The target is mammalian ependymin-related protein 1 from Owenia fusiformis.

Target sequence: MKIFLFLGLIAAVYSQAARRCETPKQWEAVIIRHDHTDDFSSRAKLSYDAFGERSRETETVYMNGKEAFYDILRLHKERVEFVVDIRTKKCERRELTYPFRPFEIPENARSYGEAYIGGSLLGSGVLINQWEANMPNDAKWTGQWAIDGCIPVYDHYWHNYVNYTSYHFYDVTLGISDPNVFIPPSTCK

Starting minibinder sequence: MKEELLEELKSYAAEFEKFMEKNEFISDPKLHKFYYALMILYNGDDVSEEEIKFAIDQLEKALR

Folding the sequences together gives this model.
């Protein structure tokens, strides 16, 4: 009796510690972003490579009554980014001075349970783990990652009433289908 | 007046670059206000004073 209870407690603790997973390092997705403290939203098709610390996005942005269309290549290891206005074809090549931000469950994150997105009956929804973490400068992060494959579903960052941004991930596919997406645009000199 | 506005915008863009160097977390809304300012500066004479003023206002807010 006591041995079973002891083993059960050890298993529970060990199981909880092992449930934090690492997001795949290379994937493509559709991302929808919202800022809840400002009139901002965007929809982007993203190619993400955490090994190379690089990303390529084609996005539509709505910003305080303005609409913009960008093609953005970020090469953090080379410390350069290329921002192309899709409508005008103008390209700004500039130094990239902020660090790569991975879409990962923070190491200090705490799970507050599993849930199904959508239906909870067999085969009706997506099983996710719900995470929260304290971030630098009194910011807060919450996230929802699919248990199967450790795929991001939802990422939310807020800092008081200044930054209140949510990310929704759709159509995630593993790997990079066209590696040429990380080649700088020829129109950028 | 337009040239003065463009110089003011250029000054705010330079300030935002320093802001990025000092911060680990730059939100996408802030980055896009900066990208908008860069495109305004690139297009210079082809944009209205009202668009330059909008870019200045947005970038000023991003620095808060």
């Amino acid at each position: 009796m006591k041995i079973f209870l002891f083993l059960g407690l050890i298993a529970a603790v060990y199981s909880q510690a092992a449930r934090r997973c690492e997001t795949p390092k290379q994937w493509e997705a559709v991302i929808i972003r919202h800022d809840h403290t400002d009139d901002f939203s965007s929809r982007a098709k993203l190619s993400y490579d955490a090994f190379g610390e690089r990303s390529r996005e084609t996005e539509t942005v709505y910003m305080n009554g303005k609409e913009a269309f960008y093609d953005i290549l970020r090469l953090h290891k080379e410390r350069v980014e290329f921002v192309v206005d899709i409508r005008t074809k103008k390209c700004e090549r500039r130094e990239l001075t902020y660090p790569f931000r991975p879409f990962e469950i923070p190491e200090n994150a705490r799970s507050y349970g599993e849930a199904y997105i959508g239906g909870s009956l067999l085969g009706s929804g997506v099983l996710i783990n719900q995470w929260e973490a304290n971030m630098p400068n009194d910011a807060k992060w919450t996230g929802q990652w699919a248990i199967d494959g450790c795929i991001p579903v939802y990422d939310h960052y807020w800092h008081n009433y200044v930054n209140y941004t949510s990310y929704h991930f759709y159509d995630v596919t593993l790997g990079i289908s066209d590696p040429n997406v990380f080649i700088p645009p020829s129109t950028c000199k | 007046m337009k040239e003065e506005l463009l110089e003011e915008l250029k000054s705010y863009a330079a300030e935002f670059e320093k802001f990025m160097e000092k911060n680990e977390f730059i939100s996408d809304p802030k980055l896009h206000k900066f990208y908008y300012a860069l495109m305004i500066l690139y297009n210079g004479d082809d944009v209205s004073e009202e668009e330059i003023k909008f870019a200045i206002d947005q970038l000023e807010k991003a620095l808060r």

Every structure here, and every gain or loss in binding, is computed rather than measured.

The binder's His32, in helix 2, lies against target Phe40, Val61 and Tyr70 and hydrogen-bonds to Glu59. With alanine in its place, would the predicted complex be more or less stable?

More stable. Ala32 keeps only the Phe40 contact, so the bulky, polar ring may have cost more to bury than it returned. This design becomes the reference, the best so far, on which the next step builds.

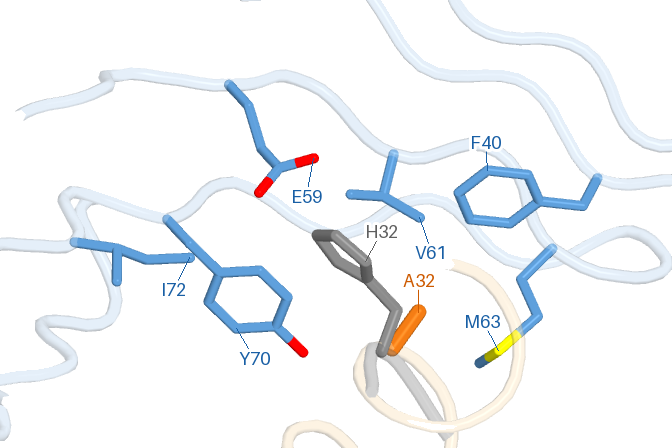
Alanine replacing binder His32 near target Phe40, Glu59, Val61 and Tyr70, with the old side chain gray, the new one orange and target residues blue. Dashes in these pictures mark polar contacts in a single prediction; the text counts only contacts that most of the models share.

In helix 2, binder Asp28 forms a salt bridge with target Arg33 and a hydrogen bond with Tyr167, while Met39 touches target Val83 and Asp85. Do valine in place of Asp28 and histidine in place of Met39 improve predicted binding?

No, it is far worse, and no reliable complex emerges. Lost charge pairing or poorer packing could be responsible; this step cannot separate them.

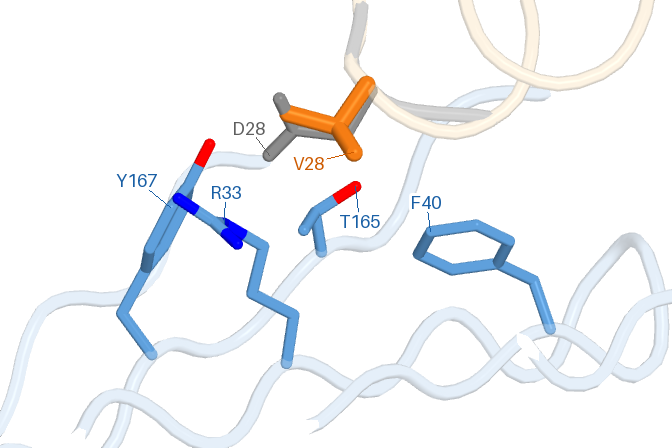
Valine replacing Asp28, overlaid on the reference pose near target Arg33 and Tyr167.

The binder's loop residue Phe25 rests against target Arg101. True or false: glutamate in place of Phe25 weakens predicted binding.

True, and greatly, leaving the binder's placement uncertain. Although glutamate could pair with arginine, the ring's broad surface seems to matter more.

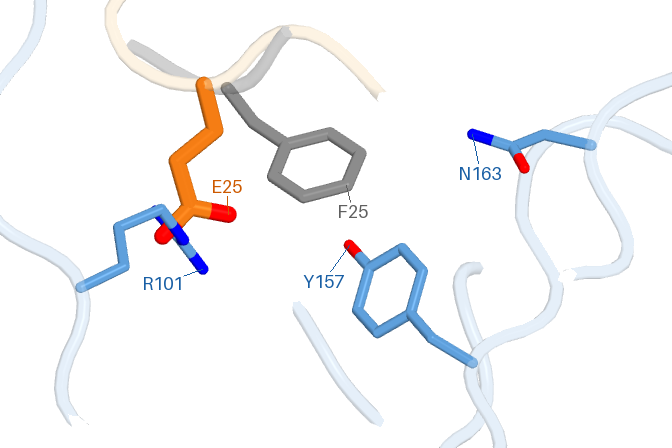
Glutamate replacing Phe25, overlaid on the reference pose near target Arg101.

If only valine in place of Asp28 went in, at the binder's contact with target Arg33, Phe40 and Tyr167, would the modelled complex gain or lose stability?

It loses a great deal, with no dependable binding arrangement. Valine cannot supply the salt bridge or side-chain hydrogen bond, which probably anchor this end of helix 2. That could account for the earlier paired result, leaving His39 unjudged.

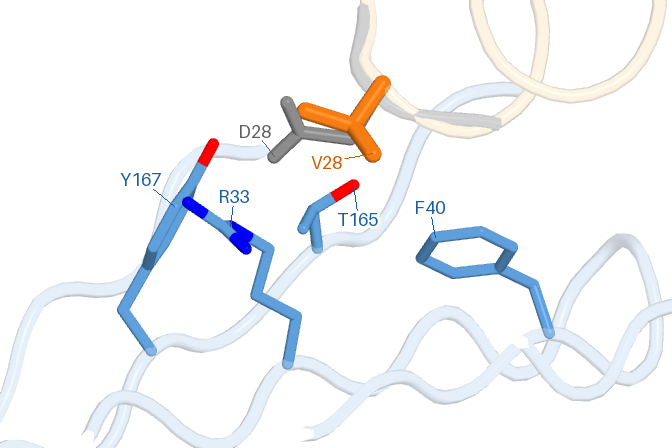
Valine alone replacing Asp28, overlaid on the reference pose near target Arg33, Phe40 and Tyr167.

Ile26, in the binder's loop, leans on target Tyr98. Is leucine in place of Ile26 expected to make a better binder?

No, a much worse one, with no clear docking position. The two are equally large and hydrophobic, so the position of the branch may matter.

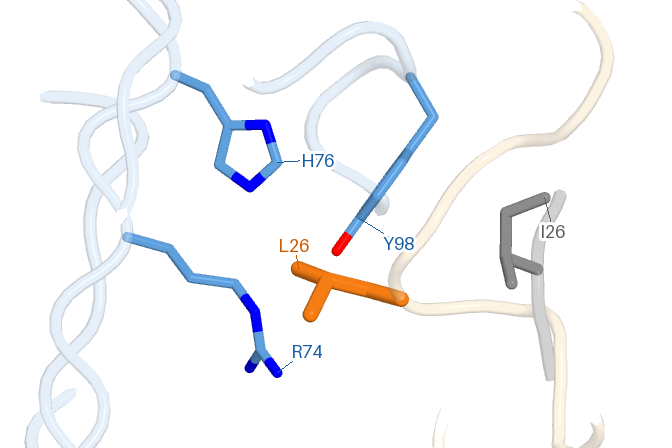
Leucine replacing Ile26, overlaid on the reference pose near target Tyr98.

Binder Pro29, early in helix 2, sits against target Asp35 and Phe40. True or false: lysine in place of Pro29 lowers predicted affinity.

True, sharply, and the complex becomes uncertain. Despite the nearby acid, a long, flexible chain may be a poor substitute for a compact ring that steadies the helix's start.

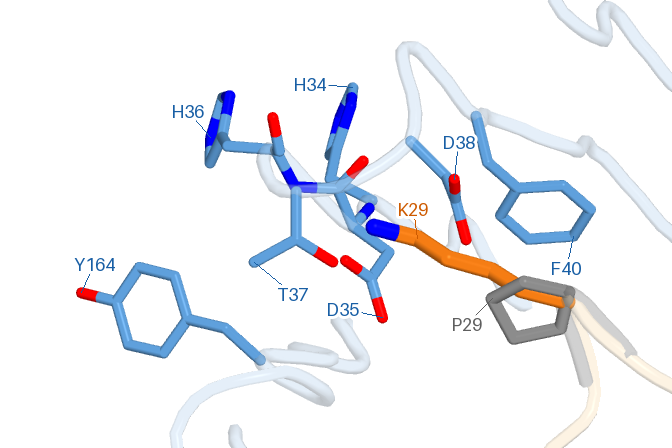
Lysine replacing Pro29, overlaid on the reference pose near target Asp35 and Phe40.

Glu51, in binder helix 3, only grazes target Lys66. Would isoleucine in place of Glu51 make the computed complex more or less stable?

Much less stable, with no trustworthy placement. So faint a contact does not explain this, though lost charge attraction might contribute.

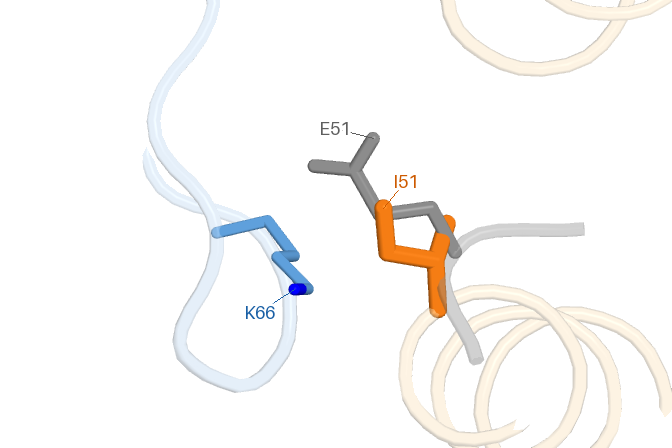
Isoleucine replacing Glu51, overlaid on the reference pose near target Lys66.

Glu21, in binder helix 1, touches target Thr97. Does glutamine in place of Glu21 help predicted binding?

No, it hurts badly, and the binder finds no convincing position. The substitution preserves size and removes a charge that had no salt bridge to the target, so the contacts offer no explanation.

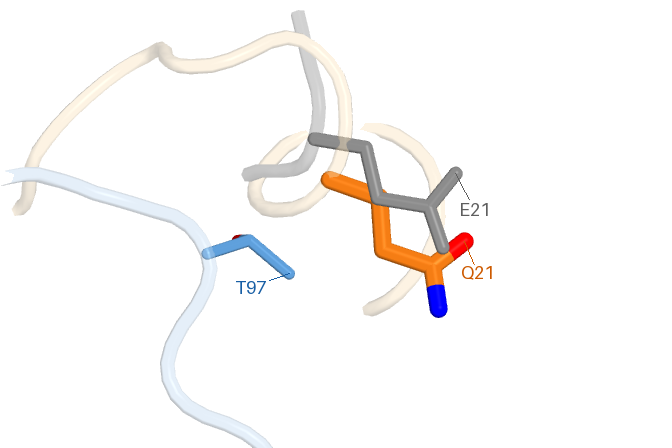
Glutamine replacing Glu21, overlaid on the reference pose near target Thr97.

Binder Leu38, in helix 2, brushes target Glu92 and Arg94, while Phe54, in helix 3, lies against target Asn64 and Lys66. True or false: lysine in place of Leu38 with aspartate in place of Phe54 weakens predicted binding.

False, it strengthens it, and both enter the reference. Lys38 forms a salt bridge with target Glu92, Asp54 forms one with Lys66, and binder Asp28 gains one with Arg74. Charge matching may help, but neither substitution can be credited from this step alone.

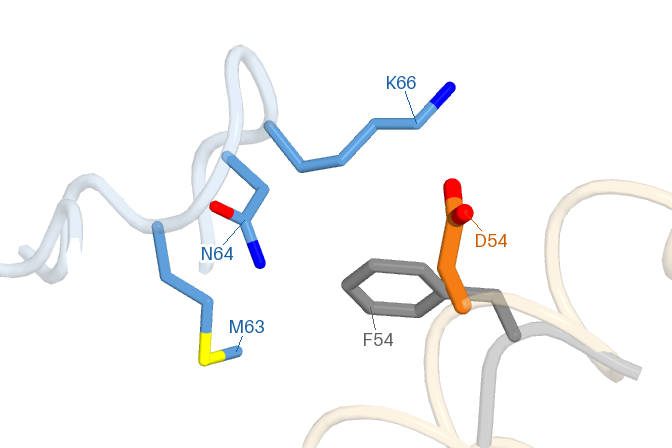
Aspartate replacing Phe54 near target Met63, Asn64 and Lys66.

With valine in place of Ile26, the binder loop residue against target Tyr98, would the predicted complex be more or less stable?

Less stable. The shorter valine hardly reaches Tyr98. Together with the leucine result, this suggests that both isoleucine's length and its shape count.

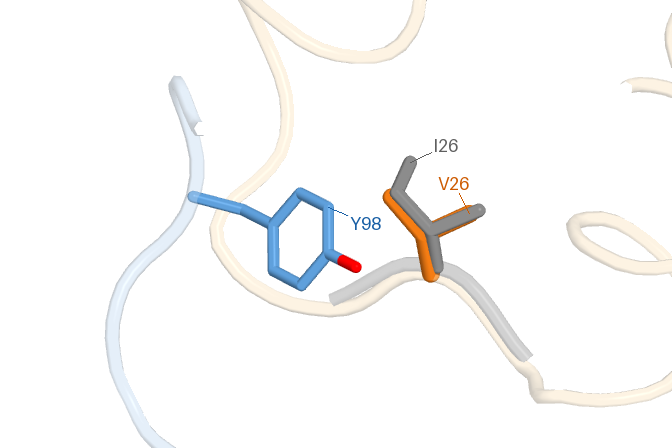
Valine replacing Ile26 near target Tyr98.

Tyr42, late in binder helix 2, lies along target Lys90. Does lysine in place of Tyr42 give a better binder in the prediction?

No, a far worse one, with no well-defined complex. The change probably trades a flat packing surface for repulsion between positive charges.

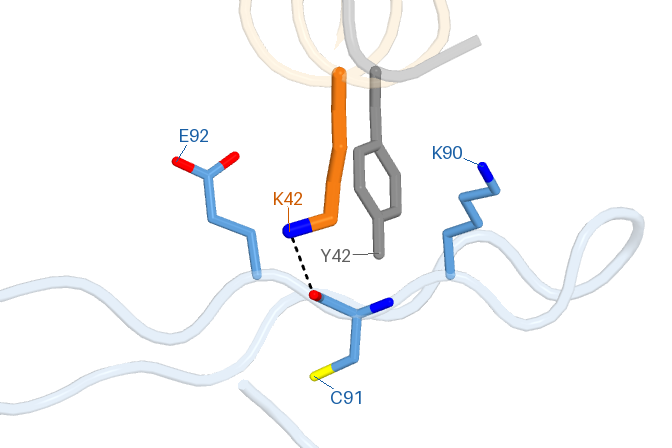
Lysine replacing Tyr42 near target Lys90 and Glu92.

The binder's loop residue Glu24 skims target Tyr98 and Pro99, while Asp28 pairs with target Arg33 and Arg74 and sits near Glu57. True or false: methionine in place of Glu24 with lysine in place of Asp28 reduces expected affinity.

True, by a wide margin, and no reliable arrangement remains. Lysine, like valine, removes the acid that pairs with arginine, a likely cause, although Met24's share is unknown.

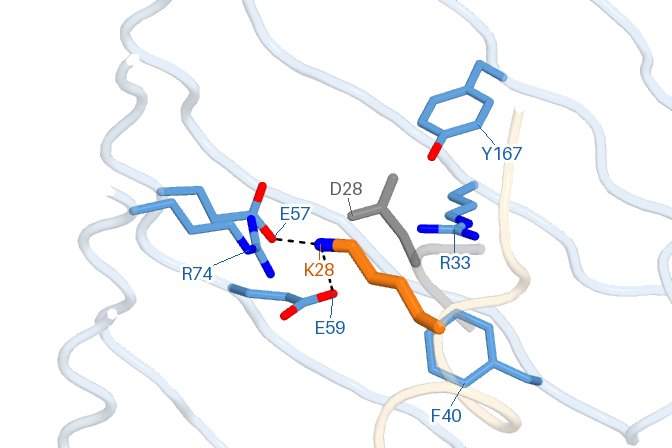
Lysine replacing Asp28, overlaid on the reference pose near target Arg33, Glu57 and Arg74.

Tyr35, midway along binder helix 2, nestles among target Tyr70, Ile72 and Val83 and hydrogen-bonds to Arg74 and Glu81. Would histidine in place of Tyr35 raise or lower modelled stability?

It lowers it greatly. His35 retains only Val83, and binder Asp28 loses its salt bridge to Arg74. The smaller ring apparently cannot both fill the hydrophobic patch and reach the polar partners.

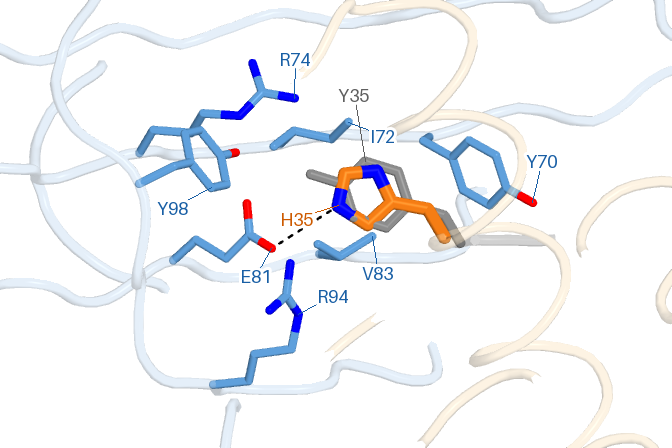
Histidine replacing Tyr35 near target Tyr70, Ile72, Arg74, Glu81 and Val83.

Binder Asp54 has a salt bridge with target Lys66. Does phenylalanine in place of Asp54 improve predicted binding?

Yes, it does, and this becomes the reference. The restored ring covers target Met63, Asn64 and Lys66, apparently worth more than an exposed charge pair. Since this design differs from the Ala32 variant only by Lys38, lysine seems to have driven the earlier paired gain.

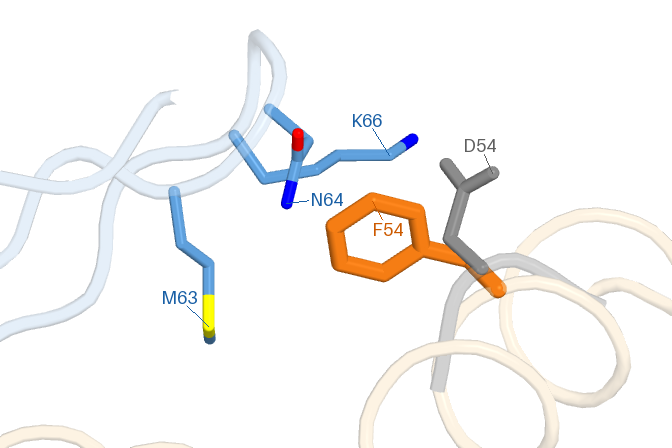
Phenylalanine replacing Asp54 near target Met63, Asn64 and Lys66.

Lys33, in binder helix 2, forms salt bridges with target Asp35 and Asp38. True or false: isoleucine in place of Lys33 makes a weaker binder by prediction.

True, far weaker, with its position on the target unresolved. A hydrophobic side chain probably leaves both acids without their partner.

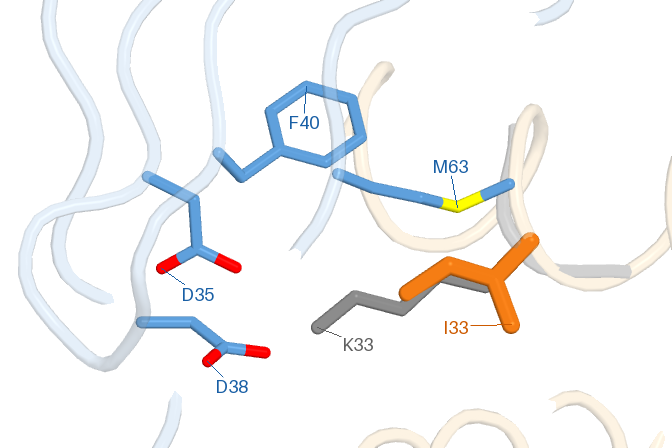
Isoleucine replacing Lys33, overlaid on the reference pose near target Asp35 and Asp38.

Leu31, in binder helix 2, presses on target Tyr98. With glutamine in place of Leu31, would the computed complex be more or less stable?

Much less stable. Gln31 hydrogen-bonds to Tyr98, but binder Met20 loses contact with that ring and Asp28 loses its salt bridge to target Arg74. The new bond seems poor compensation for disturbing a hydrophobic cluster.

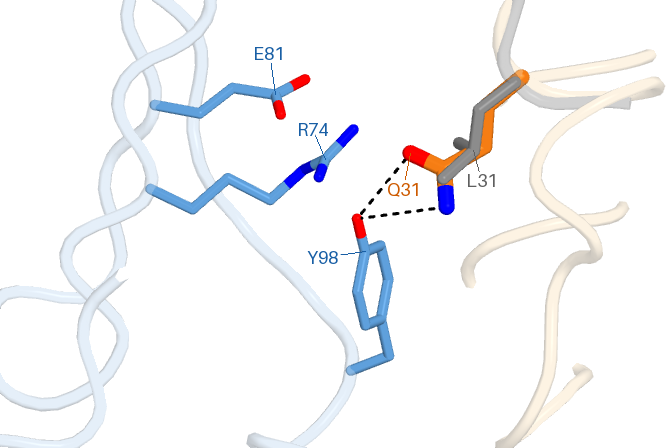
Glutamine replacing Leu31 near target Arg74, Glu81 and Tyr98.

Which design comes out best overall?

The one with alanine in place of His32 and lysine in place of Leu38, with Phe54 restored. It is predicted to bind far better than the starting design.

Final sequence: MKEELLEELKSYAAEFEKFMEKNEFISDPKLAKFYYAKMILYNGDDVSEEEIKFAIDQLEKALR

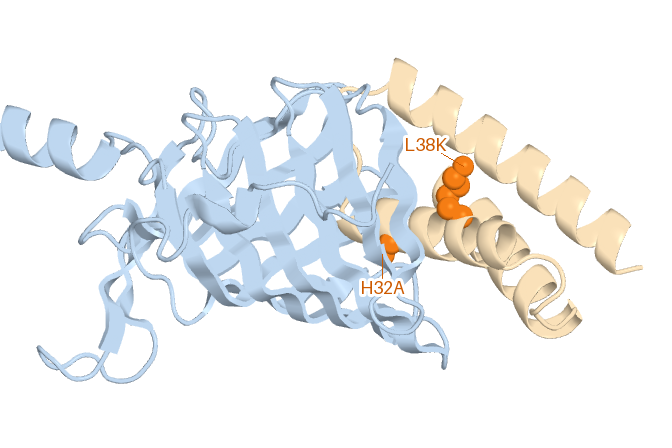
The whole final complex, with the target pale blue, the binder pale orange and side chains that differ from the start as orange spheres.

What does this target want from a binder?

The predictions favor an interface carried by helix 2, with matched charges: binder Asp28 facing target Arg33 and Arg74, Lys33 facing Asp35 and Asp38, and Lys38 facing Glu92. They favor compact residues at binder positions 29 and 32, proline and alanine, beside target Phe40, and a tyrosine at 35 that combines packing with hydrogen bonds to target Arg74 and Glu81.

Around that core, they favor hydrophobic Ile26 and Leu31 against target Tyr98, and aromatic Phe25, Tyr42 and Phe54 against target Arg101, Lys90 and Lys66, respectively. They disfavor removing the paired charges, reshaping Ile26, or trading those packing contacts for polar ones, even when a new hydrogen bond or salt bridge forms. Binder Glu21 and Glu51 also appear worth keeping, although their contacts do not show why.